# A minibinder against a Rhodococcus 2Fe-2S iron-sulfur cluster-binding protein

The binder covers a cysteine-bearing loop and a neighboring helical stretch of acidic and hydrophobic residues on its target, a 2Fe-2S iron-sulfur cluster-binding protein from Rhodococcus. It has 73 residues and meets this surface with its second and third helices.

Target sequence: MTIINYMAQDGSNHSVRLSDGESLMRGALRAGVPGMVAECGGDLTCGTCHVYISEDWLDRAGTRTGDEEELLDLMEDVRNVSRLACQITVRDDMEGLTVVVANNE

Starting binder: SIPAIFRAMLREHPELRPLIRNHFKMYKRVHKDPRKLRFLIRLLRRIRRKYRHNRRFVRHLNMLIREMRAMLQ

Predicted structure:
Amino acid sequence: MTIINYMAQDGSNHSVRLSDGESLMRGALRAGVPGMVAECGGDLTCGTCHVYISEDWLDRAGTRTGDEEELLDLMEDVRNVSRLACQITVRDDMEGLTVVVANNE
Amino acid sequence: SIPAIFRAMLREHPELRPLIRNHFKMYKRVHKDPRKLRFLIRLLRRIRRKYRHNRRFVRHLNMLIREMRAMLQ
């Protein structure tokens, strides 16, 4: 079990306990985190699970997959710290990882 | 035309409007870039498989894919 922190666009903060192997998208959906739209449910077809990784955590959040990178290229407001939350599987070394939920509307 | 197909889809599939609108926005951003347009076609094929039981929606997706492939010729 690993605690992930989601900062929503409305200013609310959500600390969610995730099981090993659960994606950051799934944890946010289960907890009702505002802005986690995730239209495709993690199929890499929509991009509406977009988050920004806090820079302190960038090294531990893993790197974009090739398909993730290509989908991000179709999207707006992408930054160096942008990830698709469905592509980040939680690990024990991510305890306290903080992400900002992008505008996914 | 492709925009006309998207607009028909928005009218005819109200429960899928967020999905349709999102991909229409992607199309508008990328349609002049053949590499990105090819990727958008692949995304639409995956969506078609997911919604394969919705015959009317599949018909619209087939129209989009055909028109987008024609742009790449």

All structures and changes in binding described here are predicted, not measured. Each candidate is made from the parent, meaning the best design so far, and mutations always refer to the binder.

## Helix 2 and the surface from target Cys46 to Glu76

The first candidate is p.Asn22Thr + p.Val30Leu + p.Lys36Phe. In the parent, Asn22 and Lys36 hydrogen-bond to the target backbone at Cys46 and Asp73 respectively, while Val30 and Lys36 rest on target Leu74. Swapping in these residues is predicted to leave a weaker binder. The candidate cannot be placed reliably on the target, so the cause is unclear.

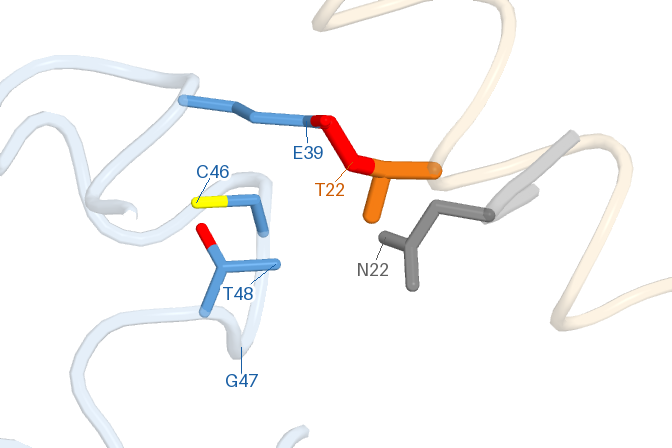
Mutation p.Asn22Thr near target Glu39, Cys46 and Thr48, with the old side chain gray, the new one orange and target residues blue. Each close-up shows one of several predicted models, with close polar atoms joined by dashes; the discussion ignores those that don't recur across predictions.

Mutation p.Arg29Asn replaces an arginine that hydrogen-bonds to the backbone of target Leu74 and forms a salt bridge with target Glu76. It has a neutral influence on predicted binding and is not kept. Asparagine retains the hydrogen bond and still touches Glu76, and a new salt bridge from binder Lys36 to target Asp73 may offset the lost one.

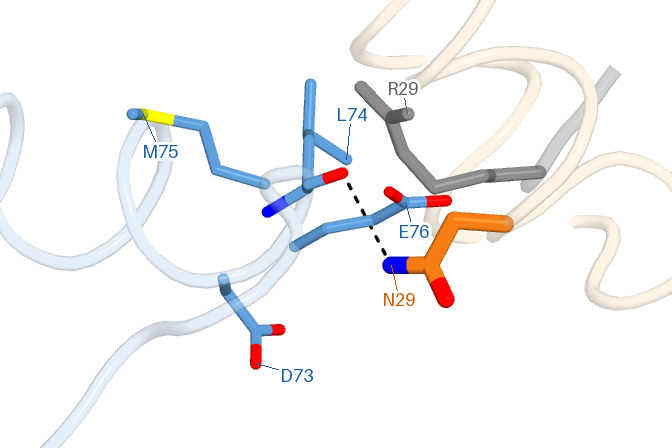
Mutation p.Arg29Asn beside target Leu74, Met75 and Glu76.

The combination p.Asn22Asp + p.Met26Phe + p.Arg29Ala alters those same Asn22 and Arg29 sites, plus a methionine lying against target Cys46 and Leu74. Where these mutations are made, computed affinity slips. No dependable bound structure emerges. Losing positive charge and adding negative charge may suit this acidic surface poorly.

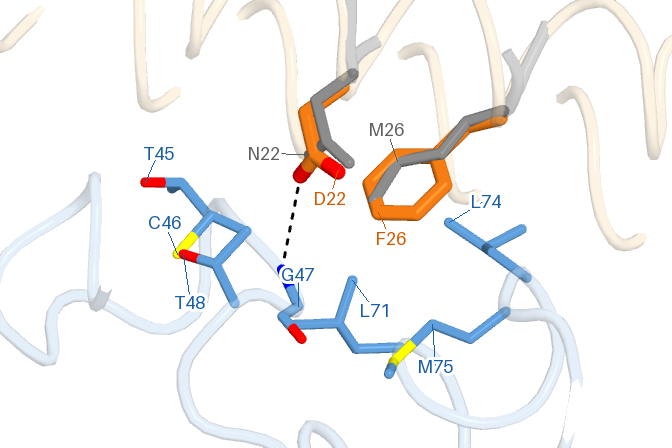
Mutations p.Met26Phe and p.Asn22Asp near target Cys46, Thr48, Leu71 and Leu74.

In p.Pro18Ala + p.Lys25Asn + p.Phe39Tyr, the outgoing proline and lysine only graze target Glu39 and Glu105, whereas the phenylalanine covers target Glu70, Leu71 and Leu74. Swap these in and the design is expected to bind much like the parent, which stays. Tyrosine loses Leu71 but holds Glu70 and Leu74, suggesting that either ring serves.

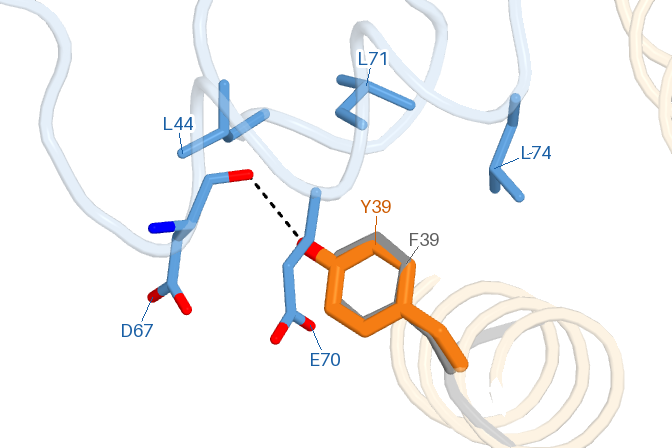
Mutation p.Phe39Tyr facing target Glu70, Leu71 and Leu74.

Mutation p.Asn22Ile removes the side chain that hydrogen-bonds to the backbone of target Cys46. Predicted affinity is greatly increased, and this candidate becomes the parent. Isoleucine nestles against target Glu39, Cys46 and Thr48. On helix 3, binder Phe39, Leu40 and Leu43 gain contact with target Asp73, Leu74 and Leu71 respectively, although binder Lys36 leaves Leu74. A branched hydrocarbon probably fills this site better than a small polar group, which is costly to strip of water.

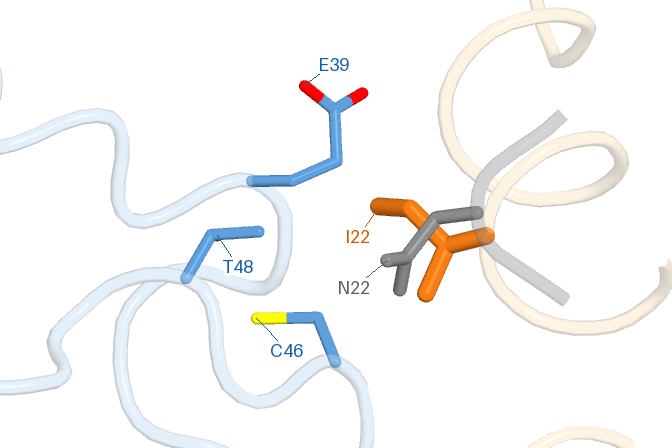
Mutation p.Asn22Ile among target Glu39, Cys46 and Thr48.

## The acidic rim and the Leu74 patch

Mutation p.Arg42Glu reverses a charge that pairs with target Asp67 and Glu70. The modelled outcome is a complex of about unchanged stability, and arginine is retained. Glutamate makes no lasting target contact, but binder Arg35 now pairs with Glu70, which may compensate.

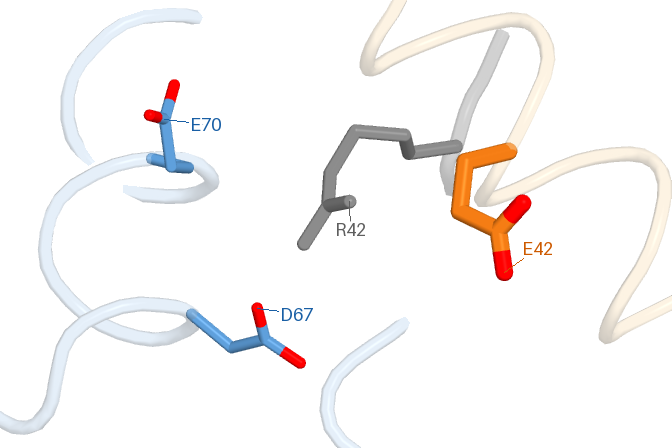
Mutation p.Arg42Glu opposite target Asp67 and Glu70.

Next is p.Leu19Phe + p.Arg29Met + p.Arg46Glu. The parent's Leu19 touches target Glu39, its Arg29 spans target Leu74 to Glu76, and its Arg46 hydrogen-bonds to the backbone of target Leu44. Swapping in this set is expected to leave the binder weaker. Phenylalanine and methionine preserve the packing, but the polar bonds of both arginines disappear, as does the bond from binder Lys50 to target Cys40. These losses and a more negative charge plausibly act together.

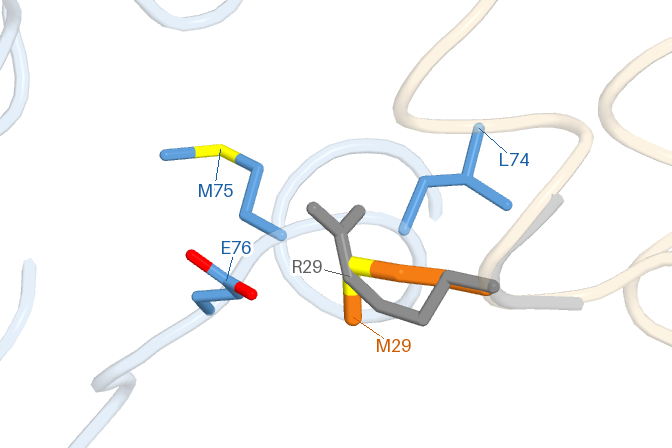
Mutation p.Arg29Met alongside target Leu74, Met75 and Glu76.

Mutation p.Lys50Arg exchanges a lysine that bonds to the backbone of target Cys40 and forms a salt bridge with target Asp43. The change disfavors binding in the prediction. Arginine keeps the backbone bond but lies against Cys40 and loses Asp43, whose backbone binder Arg46 picks up. Since charge is conserved, the bulkier end group may be the difficulty.

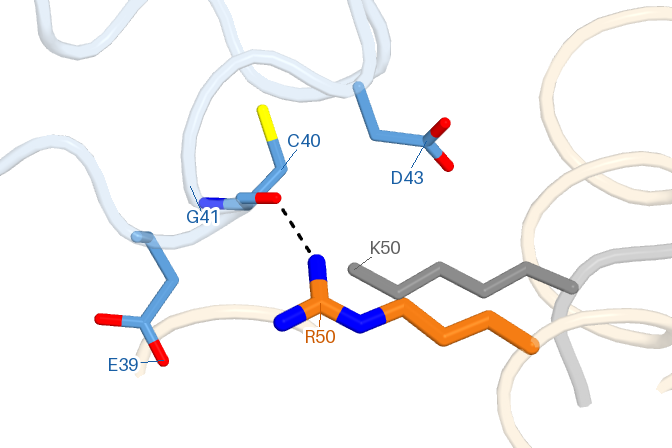
Mutation p.Lys50Arg near target Cys40 and Asp43.

With p.Leu19Ile + p.Arg29Glu + p.Val30Gln, the residues replaced are the leucine on target Glu39, the arginine paired with target Glu76 and the valine on target Leu74. Predicted affinity falls steeply. Isoleucine only brushes the target loop, glutamine still meets Leu74, and the new glutamate sits close to Glu76. Repulsion between these acids is a likely contributor, though it is not tested alone.

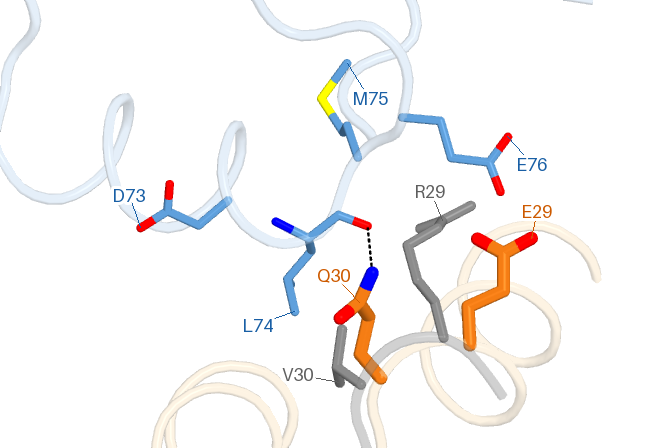
Mutations p.Arg29Glu and p.Val30Gln by target Leu74 and Glu76.

Taken alone, p.Val30Leu enlarges the valine resting on target Leu74. Swap it in and the binder ends up weaker in the model. Leucine still reaches Leu74, but binder Leu40 no longer does, and binder Arg29 loses target Met75. The extra bulk seems to disturb neighboring packing.

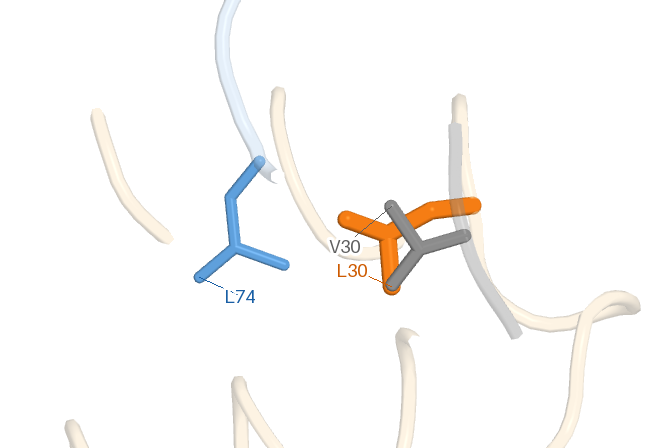
Mutation p.Val30Leu with target Leu74.

## The loop around target Thr45

Candidate p.Leu19Asn + p.Arg46Ser + p.Ile47Thr puts small polar residues in place of those contacting target Glu39, Leu44 and Thr45 respectively. Computed affinity is sharply decreased relative to the parent. Asparagine hydrogen-bonds to Glu39, but binder Ile22 loses that residue, and serine and threonine scarcely reach Thr45. The new bond probably cannot repay looser packing and the lost bond to Leu44.

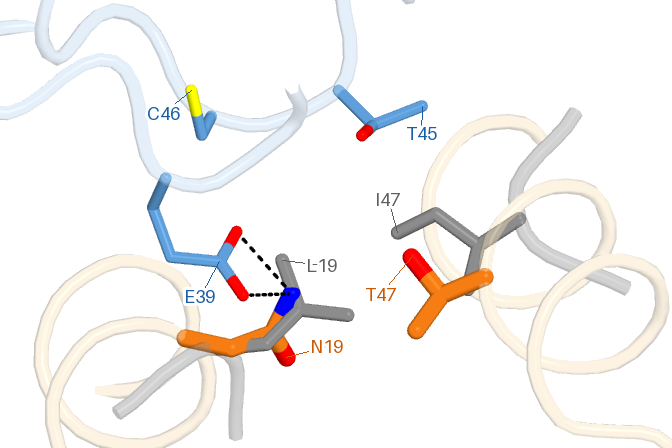
Mutations p.Leu19Asn and p.Ile47Thr near target Glu39, Thr45 and Cys46.

Mutation p.Ile47Val trims a carbon from the isoleucine that leans on target Thr45. The predicted outcome is a more stable complex, and valine is carried forward. It touches the same threonine, so the contacts do not explain the gain.

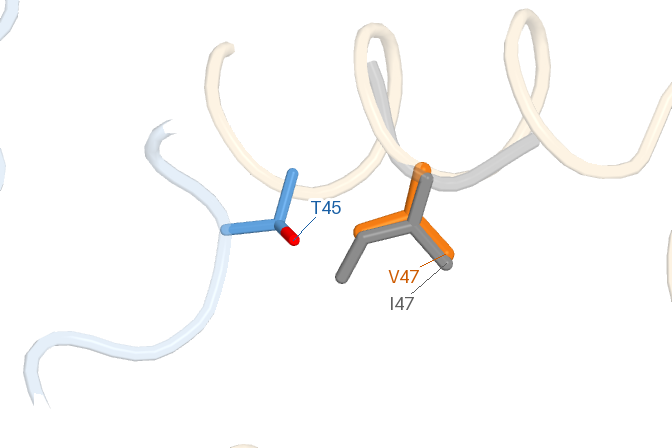
Mutation p.Ile47Val next to target Thr45.

In this parent, His23 hydrogen-bonds to the backbone of target Thr45, while Arg35 and Arg42 pair with target Asp73 and Glu70. Swapping in p.His23Asn + p.Arg35Pro + p.Arg42Met is predicted to leave a far weaker binder. Its position on the target is too uncertain to read contacts from. Asparagine may fall short of Thr45, proline may distort helix 3, and neither arginine remains to cover for the other.

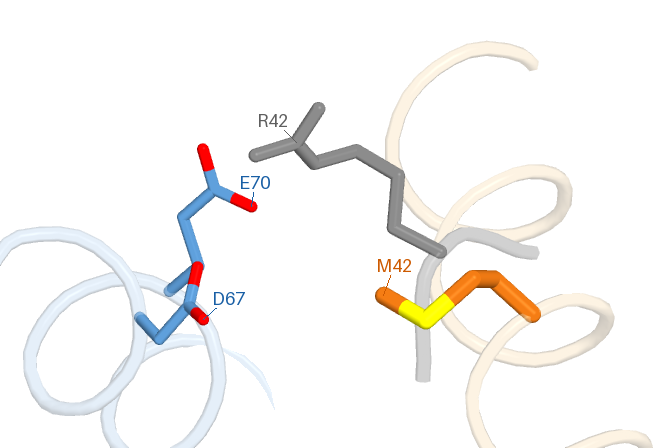
Mutation p.Arg42Met near target Asp67 and Glu70.

## The binder's periphery and the surface around target Asp73

Mutation p.Glu15Gly changes a loop residue with no persistent target contact. Its influence on predicted binding is neutral, and the parent stands. Glycine makes no lasting contact either, as fits a position outside the interface.

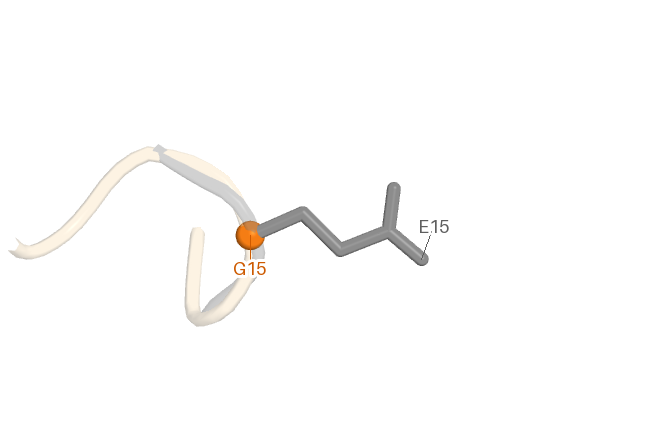
Mutation p.Glu15Gly, with no target residue near enough to draw.

Mutation p.Arg35Tyr removes the arginine paired with target Asp73. Where it is made, modelled affinity is preserved, and the parent again stays. Tyrosine finds no stable partner, so this salt bridge appears dispensable.

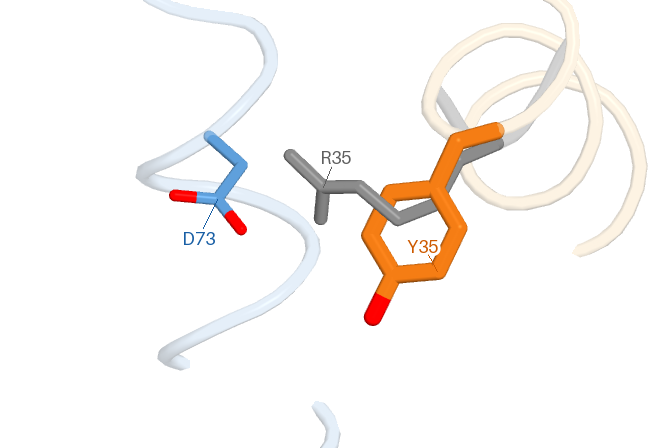
Mutation p.Arg35Tyr beside target Asp73.

Candidate p.Glu12Arg + p.Met26Phe + p.Phe57Tyr changes noncontacting residues in helices 1 and 4, along with the methionine now lying on target Leu71 and Leu74. Swap these in and the design ends up a stronger predicted binder, so all three are kept. Binder Phe26 holds both leucines and adds target Cys46 and Met75, although binder Arg29 loses its Leu74 hydrogen bond and Glu76 salt bridge, and binder Leu43 leaves Leu71. The ring's wider coverage is a plausible cause, but the added positive charge could also help. No candidate isolates the ring, and it fares worse in the earlier combination with p.Asn22Asp + p.Arg29Ala.

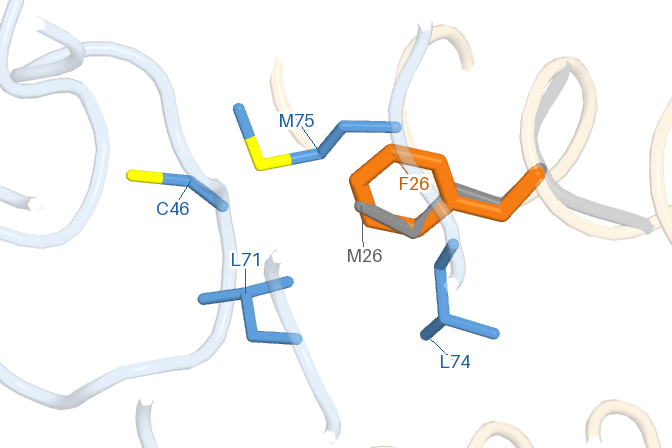
Mutation p.Met26Phe among target Cys46, Leu71, Leu74 and Met75.

In p.Lys36Arg + p.Phe39Tyr + p.Lys50Met, the outgoing residues are the lysine bonded to target Asp73, the ring over target Glu70, Asp73 and Leu74, and the lysine linking target Cys40 and Asp43. The computed outcome leaves the complex about as stable, and the set is not adopted. Arginine only skims the target, tyrosine keeps the ring's contacts, and methionine touches Asp43 without polar bonds. A restored salt bridge from binder Arg29 to target Glu76 may balance the losses.

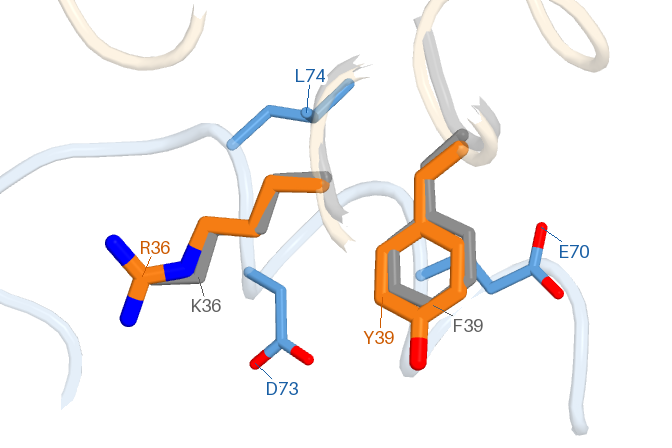
Mutations p.Phe39Tyr and p.Lys36Arg facing target Glu70, Asp73 and Leu74.

## The whole interface

The best design carries p.Glu12Arg + p.Asn22Ile + p.Met26Phe + p.Ile47Val + p.Phe57Tyr. It is predicted to bind far better than the starting binder, with a confidently modelled interface.

Final binder: SIPAIFRAMLRRHPELRPLIRIHFKFYKRVHKDPRKLRFLIRLLRRVRRKYRHNRRYVRHLNMLIREMRAMLQ

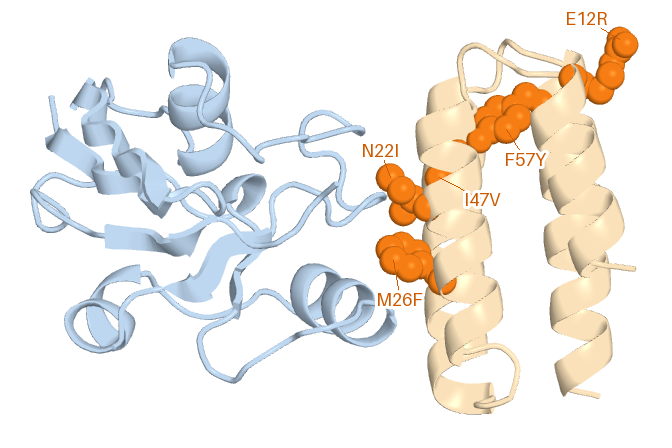
The final complex, with the target pale blue, the binder pale orange and side chains that differ from the start as orange spheres.

The predictions favor a closely fitted hydrophobic center. The clearest preference is for binder Ile22 against target Glu39, Cys46 and Thr48, followed by binder Val47 on target Thr45. Around target Leu74, they favor binder Val30 over leucine, accept phenylalanine or tyrosine at position 39 and, less certainly, support Phe26.

Around that center, binder His23, Arg29, Lys36, Arg46 and Lys50 offer hydrogen bonds to the target backbone, and basic side chains meet the acidic rim. The salt bridges of binder Arg29, Arg35 and Arg42 each appear expendable singly. The predictions argue against arginine at binder position 50, and against combinations that put acids at 22, 29 or 46, put small polar residues at 19, 46 and 47, or replace His23 and Arg42 while introducing proline into helix 3.